# Designing a minibinder against a DUF309 protein

The binder covers a mostly helical surface of a DUF309 domain-containing protein from a Planctomycetales bacterium. This surface is rich in lysine and arginine, with a few acidic and nonpolar side chains among them.

Target sequence: MMSNIPVLLPATQMPPYSYVPGKFPHPIRDPKGHSFGTAAEKVMYLDPDKWDYCDTYLRGIDLFNHGYYWESHESWEAVWNAAGREGTVADFIKGLIKLAAASVKAREGSAIGVARHATRGDKLFGKVQAETPNLMGLSLVELREFAQHLASNAEQVVNTSDAPVARLHDYVLVPAKTNATKTV

Starting binder, 69 residues: MTPDEHFRAWANDPDLLRDPEFRRVVEAIDDNDYRAAARTPRGRRLADILREMSTSQQSQLAELVDDAQ

Modelled complex:
Amino acid sequence: MMSNIPVLLPATQMPPYSYVPGKFPHPIRDPKGHSFGTAAEKVMYLDPDKWDYCDTYLRGIDLFNHGYYWESHESWEAVWNAAGREGTVADFIKGLIKLAAASVKAREGSAIGVARHATRGDKLFGKVQAETPNLMGLSLVELREFAQHLASNAEQVVNTSDAPVARLHDYVLVPAKTNATKTV
Amino acid sequence: MTPDEHFRAWANDPDLLRDPEFRRVVEAIDDNDYRAAARTPRGRRLADILREMSTSQQSQLAELVDDAQ
């Protein structure tokens, strides 16, 4: 289902399923997992001003937008490590990770888990918003509105379908370079 | 001990999961707030270990301390 969702990395294939604990093989540890035997992706350097050249960051967005929440979480973990785990950029990436974690909880059937992770994501985005209205192509106002929507609608977002992928959200992450003041 | 070994030990320690200071520090680190976690000497030692864990391990400990209440 690709009609209105942008694909930032069109050459990259999506996994055959999104991991939900208890429903599918663990992607890495299980011999039947979709990424068994592969090394974890490592980001050696992150320049937040050149976020559009960070394939791992963009892959996390594509995965999230298409319902691969656990895999999005894992891609953004590598970016979080490259950001140094502290500071405004690290807070921003961890906020995105919290949205992915909330979404995995929805697939597990835990409305409490959805609300908790979404609330903590909103708190991280609030710390970022105090420093900047936009970061790495995304609007903090929009991210906070989405996080708050998840927290307030946790029971409605729960989806325990056995489908290999279930896209949960109408909101789509669409990073943009042209929302900021340009220097030519 | 490595961060993974600490995670396994802590995740399987019911008395620790109910410890109010441990819970406070786990929650602060899950919020990426090292300063809040490190306000006591014990909190700092715990935070130094927790910050080396993955975000998945941090959030799992946060869930476990919540569930232990």
């Amino acid at each position: 289902m690709m009609s209105n969702i942008p694909v930032l990395l069109p050459a990259t294939q999506m996994p055959p399923y999104s991991y939900v604990p208890g429903k599918f093989p663990h992607p890495i540890r299980d011999p039947k997992g979709h990424s068994f035997g592969t090394a974890a992706e490592k980001v050696m350097y992150l320049d937040p001003d050149k976020w559009d050249y960070c394939d791992t960051y963009l892959r996390g967005i594509d995965l999230f937008n298409h319902g691969y929440y656990w895999e999005s979480h894992e891609s953004w973990e590598a970016v979080w490590n490259a950001a140094g785990r502290e500071g405004t950029v690290a807070d921003f990436i961890k906020g995105l990770i919290k949205l992915a974690a909330a979404s995995v909880k929805a697939r597990e059937g835990s409305a409490i888990g959805v609300a908790r992770h979404a609330t903590r994501g909103d708190k991280l985005f609030g710390k970022v918003q105090a420093e900047t209205p936009n970061l790495m192509g995304l609007s903090l106002v929009e991210l906070r509105e989405f996080a708050q929507h998840l927290a307030s609608n946790a029971e409605q977002v729960v989806n325990t379908s056995d489908a290999p992928v279930a896209r949960l959200h109408d909101y789509v992450l669409v990073p943009a370079k042209t929302n900021a003041t340009k220097t030519v | 001990m490595t961060p993974d070994e600490h995670f396994r030990a802590w995740a399987n320690d019911p008395d620790l999961l109910r410890d109010p200071e441990f819970r406070r520090v786990v929650e602060a680190i899950d919020d990426n707030d090292y300063r809040a976690a490190a306000r006591t000497p014990r909190g700092r030692r715990l935070a130094d270990i927790l910050r080396e864990m993955s975000t998945s391990q941090q959030s799992q400990l946060a869930e476990l301390v919540d569930d232990a209440q």

All structures and binding effects here are computed rather than measured. Each mutant changes the best binder so far, called the parent, and is compared with it.

## p.Ala62Asp

Will p.Ala62Asp let the binder engage the target more strongly? Yes, binding is predicted to be stronger. Alanine in helix 6 makes no steady contact, whereas aspartate forms a salt bridge with target Arg120. Binder Asp66 also settles against target Arg116. This mutant becomes the parent.

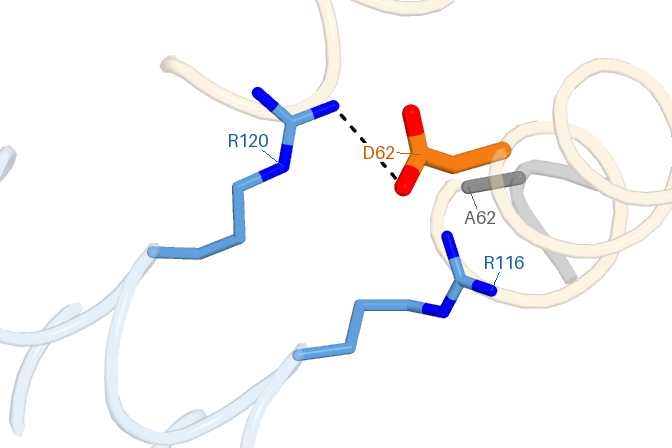
p.Ala62Asp by target Arg116 and Arg120, with the old side chain gray, the new one orange and target residues blue. Each close-up shows one of several predicted models, with close polar atoms joined by dashes; the text follows the consensus of the predictions, so the two can differ.

## p.Asn32Met/p.Met53Trp

Does p.Asn32Met/p.Met53Trp retain less affinity than the parent? Yes, far less is predicted. Binder Asn32, in a loop, hydrogen-bonds to target Asp91 and the Arg85 backbone. Methionine trades these bonds for packing, notably against target Trp80 and Leu124, and a backbone bond to Lys127. Binder Trp53 adds a backbone bond to target Arg85. Neither change can be blamed separately.

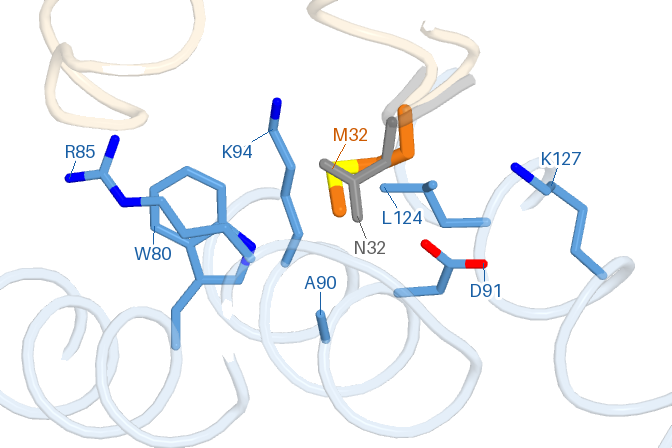
p.Asn32Met among target Trp80, Asp91, Lys94 and Leu124.

## p.Asn32Gly

How should p.Asn32Gly affect complex formation? It is predicted to be strongly disfavoured, and no reliable pose emerges. Glycine has no side chain to replace asparagine's hydrogen bonding or its packing against target Lys94, and may also loosen the loop.

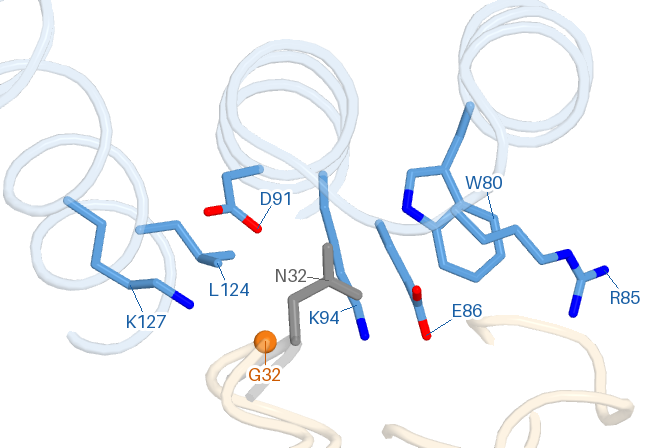
p.Asn32Gly overlaid on the parent's pose, near target Arg85, Asp91 and Lys94.

## p.Thr55Met

Will p.Thr55Met strengthen engagement? No, predicted binding is much weaker. Like threonine, methionine in helix 6 lies against target Glu77, Trp80, Lys94 and Ile97, but it loses the side-chain hydrogen bond to Glu77. Binder Asp31 and Asn32 also lose contacts, suggesting that the longer side chain disturbs the fit.

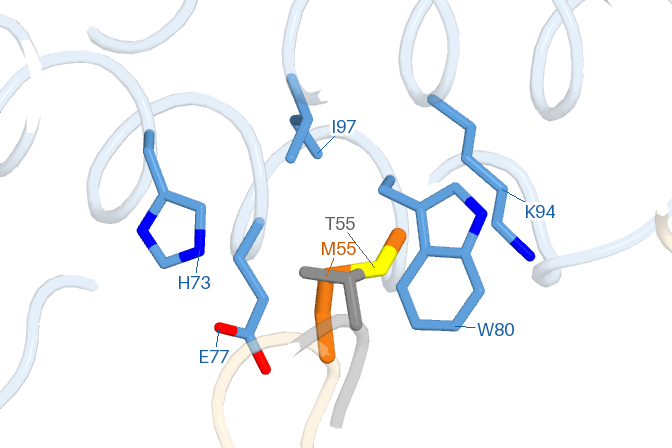
p.Thr55Met among target Glu77, Trp80, Lys94 and Ile97.

## p.Ser56Thr/p.Glu63Trp

Does p.Ser56Thr/p.Glu63Trp hold less affinity? Yes, much less in the prediction. In helix 6, binder Glu63 pairs with target Lys105 and hydrogen-bonds to His117. Tryptophan instead rests against target Trp70, Ala101, Val104 and Lys105, while binder Thr56 loses serine's faint contact with target His73. The pose shifts, breaking binder Asp31's salt bridge with target Lys123.

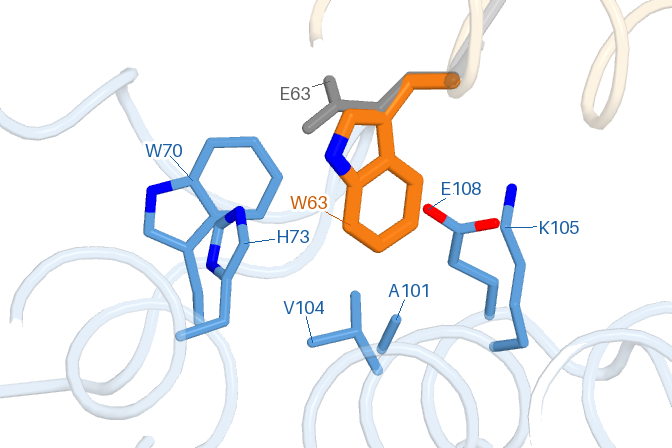
p.Glu63Trp near target Trp70, Val104 and Lys105, with the parent overlaid on the mutant's pose.

## p.Asp33Glu/p.Ser59Thr

What does p.Asp33Glu/p.Ser59Thr do to complex formation? It is predicted to hinder it greatly. Binder position 33 makes no steady contact either way. Where serine only grazes target Lys98 and His117, threonine bonds to the first and packs against the second. However, binder Ile29 and Asp30 lose their backbone bonds to target Lys94, and Asp30's salt bridge moves there from Arg120. This rearrangement may outweigh the gains.

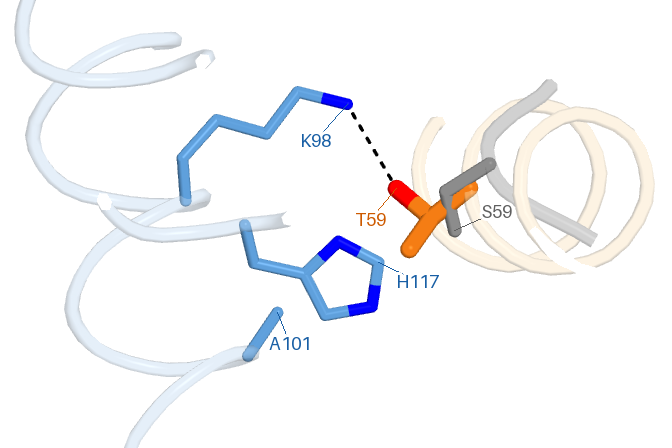
p.Ser59Thr beside target Lys98 and His117.

## p.Asn32Gly/p.Arg35Glu

Will p.Asn32Gly/p.Arg35Glu tighten binding? No, it is predicted to weaken it. Glycine replaces asparagine's contacts with just a backbone bond to target Lys127, and binder position 35 has no steady partner before or after. The loss is milder than with p.Asn32Gly alone, perhaps because a more negative binder suits this basic surface.

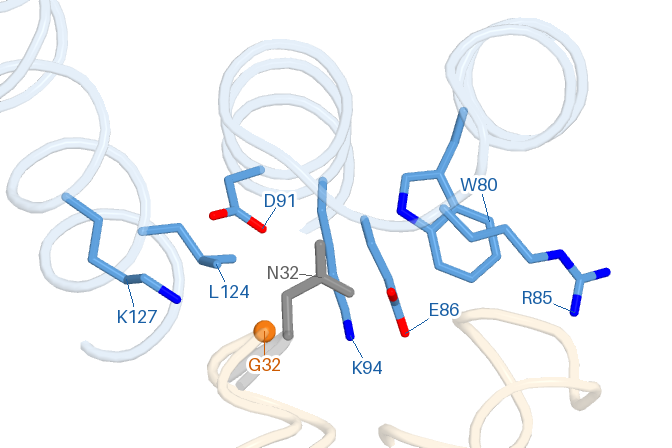
p.Asn32Gly near target Asp91, Lys94 and Lys127.

## p.Thr55Glu

Does p.Thr55Glu retain less affinity? Yes, predicted affinity falls. Glutamate gains a salt bridge with target Lys98, but puts a negative charge beside Glu77, where threonine donates a hydrogen bond. As with methionine, losing the small hydroxyl-bearing side chain seems costly.

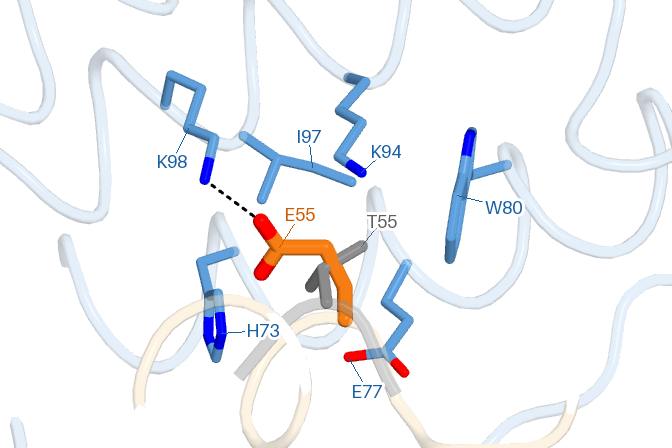
p.Thr55Glu near target Glu77, Trp80 and Lys98.

## p.Arg51Tyr/p.Glu63Asn

How does p.Arg51Tyr/p.Glu63Asn affect complex formation? The prediction is unfavourable. Tyrosine in helix 5 lies against target Trp80 and Arg85 but gives up arginine's salt bridge with Glu86. Binder Asn63 hydrogen-bonds to target Arg116 and loses the links to Lys105 and His117. Either lost charge pair could matter.

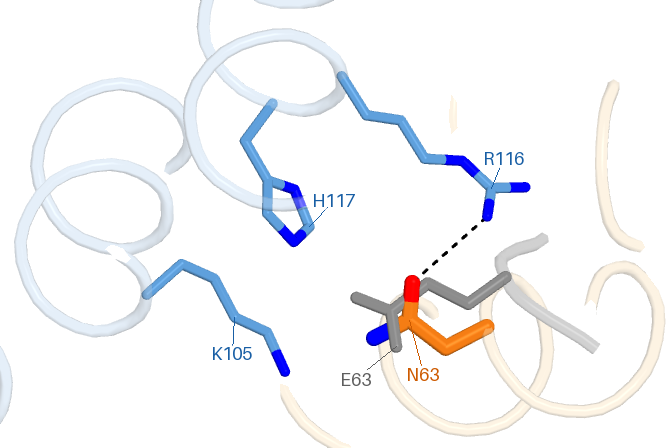
p.Glu63Asn near target Lys105, Arg116 and His117.

## p.Asp62Leu

Will p.Asp62Leu let the binder grip harder? No, predicted binding is about the same, and aspartate stays. Leucine swaps the salt bridge with target Arg120 for packing against Arg116 and Arg120, while binder Asn32 loses some contacts. Arginine offers a hydrocarbon stem as well as a charge, which may explain why both residues serve.

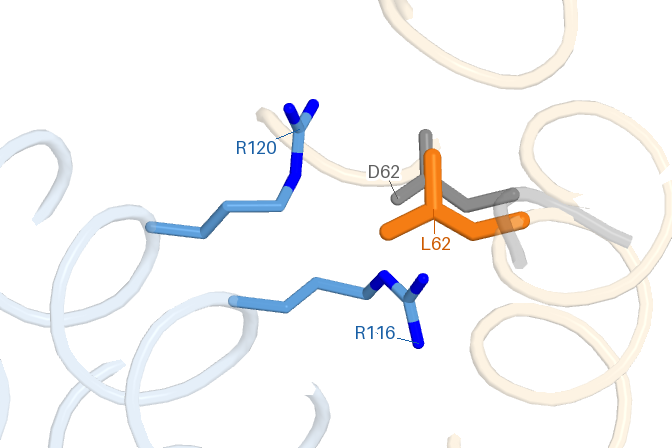
p.Asp62Leu beside target Arg116 and Arg120.

## p.Ser56Asp

Does p.Ser56Asp leave the binder with less affinity? Yes, a large drop is predicted. Both side chains merely brush target His73. Binder Asn32 loses its bond to the target Arg85 backbone, but that also happens with p.Asp62Leu at no net cost, so the contacts leave this result unexplained.

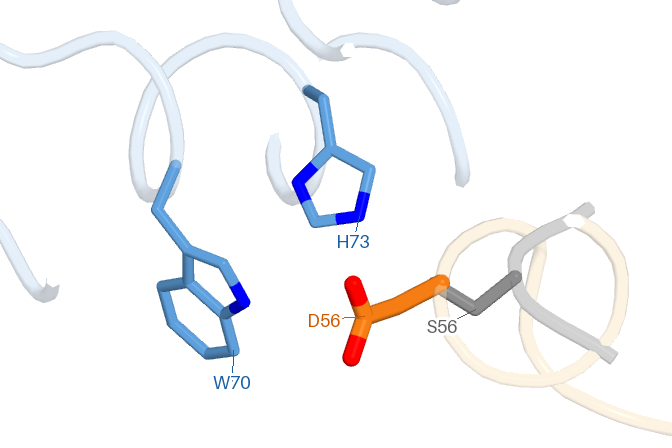
p.Ser56Asp near target Trp70 and His73.

## p.Asp30Leu/p.Glu63His

What is the effect of p.Asp30Leu/p.Glu63His on complex formation? It is predicted to be heavily disfavoured, with no dependable pose. Binder Asp30 in helix 3 pairs with target Lys98 and Arg120, and binder Glu63 with target Lys105. Removing both acids plausibly costs these attractions, though their shares are unknown.

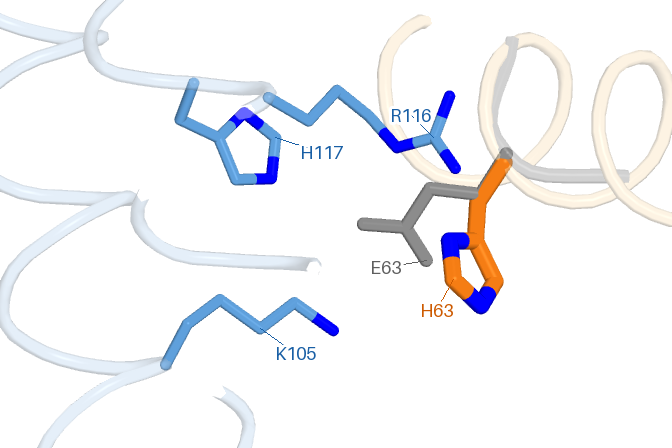
p.Glu63His overlaid on the parent's pose, near target Lys105, Arg116 and His117.

## p.Arg51Tyr

Will p.Arg51Tyr alone strengthen engagement? No, binding is predicted to be far weaker, and the pose is uncertain. Tyrosine cannot form arginine's salt bridge with target Glu86. The contacts do not explain why it fares less badly alongside p.Glu63Asn.

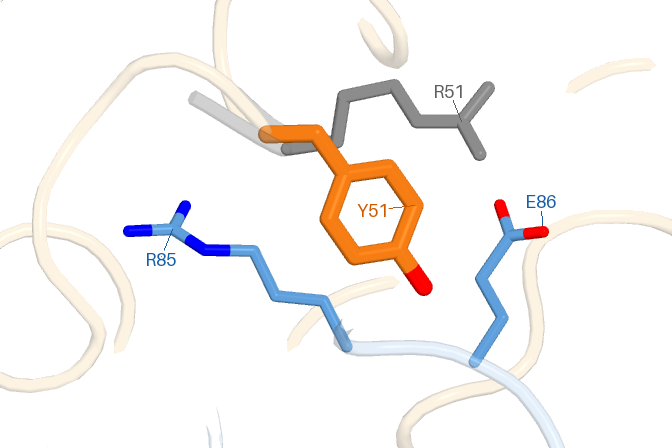
p.Arg51Tyr overlaid on the parent's pose, near target Arg85 and Glu86.

## p.Arg51Lys

Does p.Arg51Lys keep less affinity? Yes, less is expected. Lysine preserves the backbone bond to target Arg85 but misses Glu86. Positive charge alone appears insufficient, so arginine's reach and broad guanidinium group probably matter.

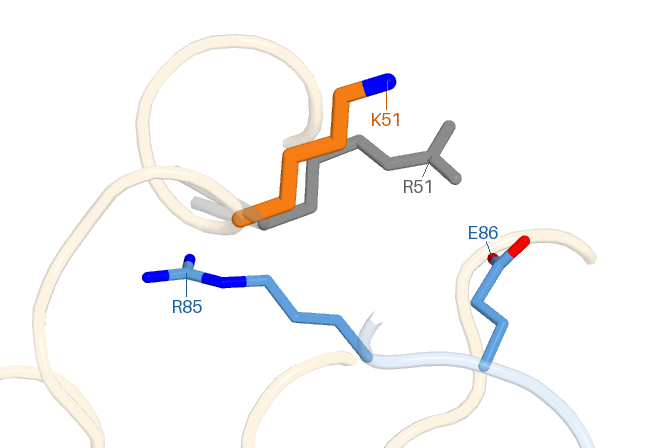
p.Arg51Lys beside target Arg85 and Glu86.

## p.Ser54His

How should p.Ser54His affect complex formation? It is predicted to be sharply disfavoured, without a trustworthy pose. This loop serine only skims target Glu77, so it has little contact to lose. The ring may crowd the interface or distort the loop.

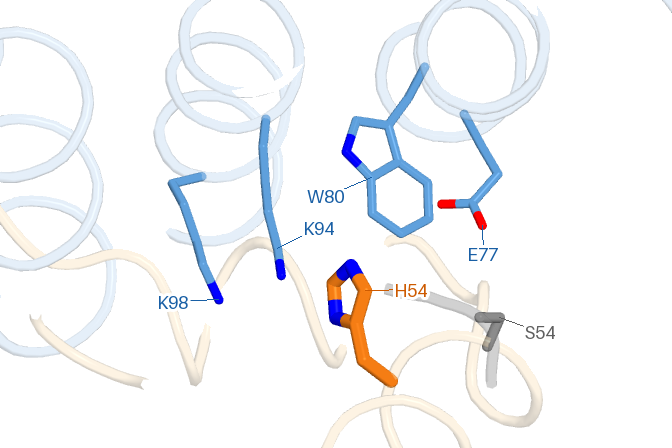
p.Ser54His overlaid on the parent's pose, near target Glu77, Trp80 and Lys94.

## p.Asp4Arg/p.Met53Phe

Will p.Asp4Arg/p.Met53Phe let the binder engage more strongly? Yes, predicted binding improves. Binder position 4, in helix 1, has no steady contact either way. Loop residue Met53 grazes target Trp80 and Arg85, whereas Phe53 makes a backbone hydrogen bond to Arg85. Binder Asp66 stops packing against target Arg116. Neither change is tested alone, and both carry into the new parent.

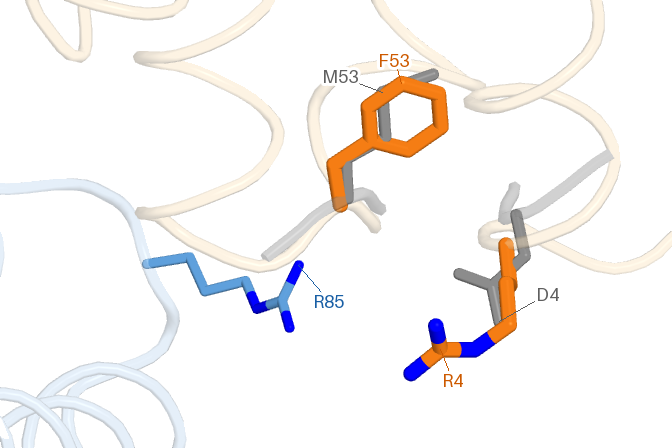
p.Met53Phe, from p.Asp4Arg/p.Met53Phe, with target Arg85.

## p.Glu63Met

Does p.Glu63Met retain less affinity? Yes, far less is predicted, and no convincing pose is found. Methionine has similar length but lacks the carboxylate that engages target Lys105 and His117. This single change supports the inference that the acid matters.

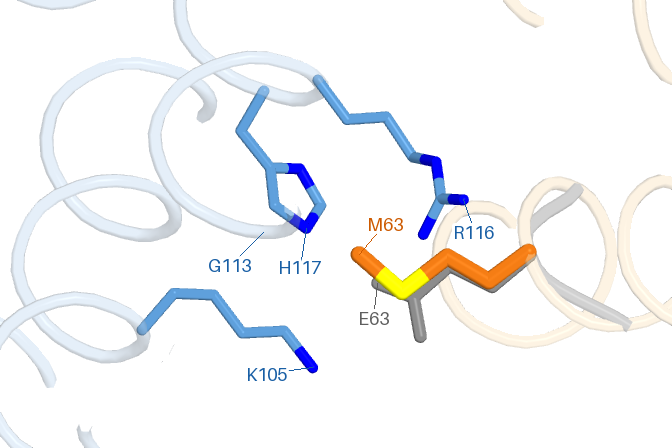
p.Glu63Met overlaid on the parent's pose, near target Lys105, Arg116 and His117.

## p.Glu27Arg

What does p.Glu27Arg do to complex formation? It is predicted to favour it, and the change is kept. Arginine in helix 3 retains glutamate's backbone bond to target Arg120 and adds packing against it. Arginines can stack despite their like charges, which might account for the gain.

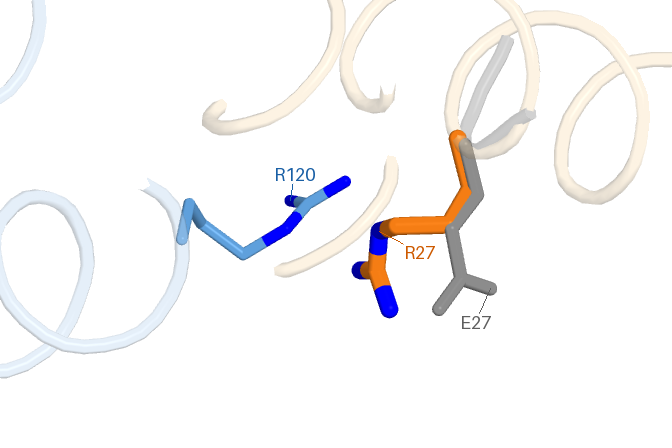
p.Glu27Arg beside target Arg120.

## What the target wants from a binder

The best design is p.Asp4Arg/p.Glu27Arg/p.Met53Phe/p.Ala62Asp. It has a confidently modelled interface and is predicted to bind far better than the starting design.

Final binder: MTPREHFRAWANDPDLLRDPEFRRVVRAIDDNDYRAAARTPRGRRLADILREFSTSQQSQLDELVDDAQ

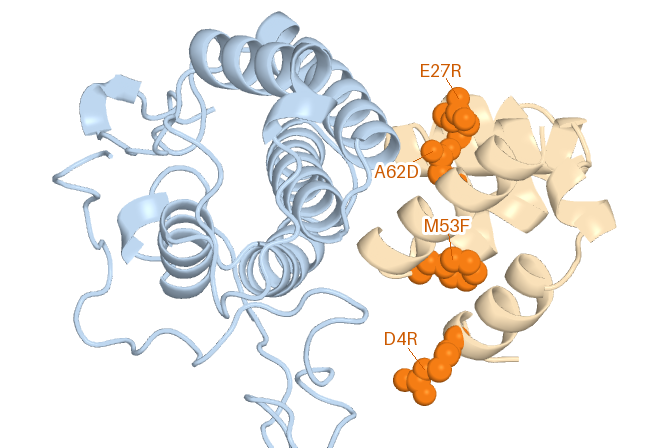
The final complex, with the target pale blue, the binder pale orange and side chains that differ from the start as orange spheres.

The predictions favour acids facing the target's basic residues. Binder Asp30 and Asp31 meet target Lys98, Arg120 and Lys123, binder Glu63 meets target Lys105, and binder Asp66 and Asp67 meet target Arg116. Around target Arg120, packing also seems useful: binder position 62 accepts aspartate or leucine, and position 27 prefers arginine to glutamate.

Elsewhere they favour precise polar partners: binder Asn32 for target Asp91, binder Arg51 for target Glu86, and the compact binder Thr55 for target Glu77. Binder Ile29, Asp30 and Gln58 hydrogen-bond to target Lys94. Binder Phe53 and Arg4 are supported only as a pair.

The predictions argue against removing the charge at binder position 63, replacing Asn32, Arg51 or Thr55, and putting histidine at 54 or aspartate at 56. New contacts seldom appear to repay the loss of an established salt bridge or hydrogen bond at these positions.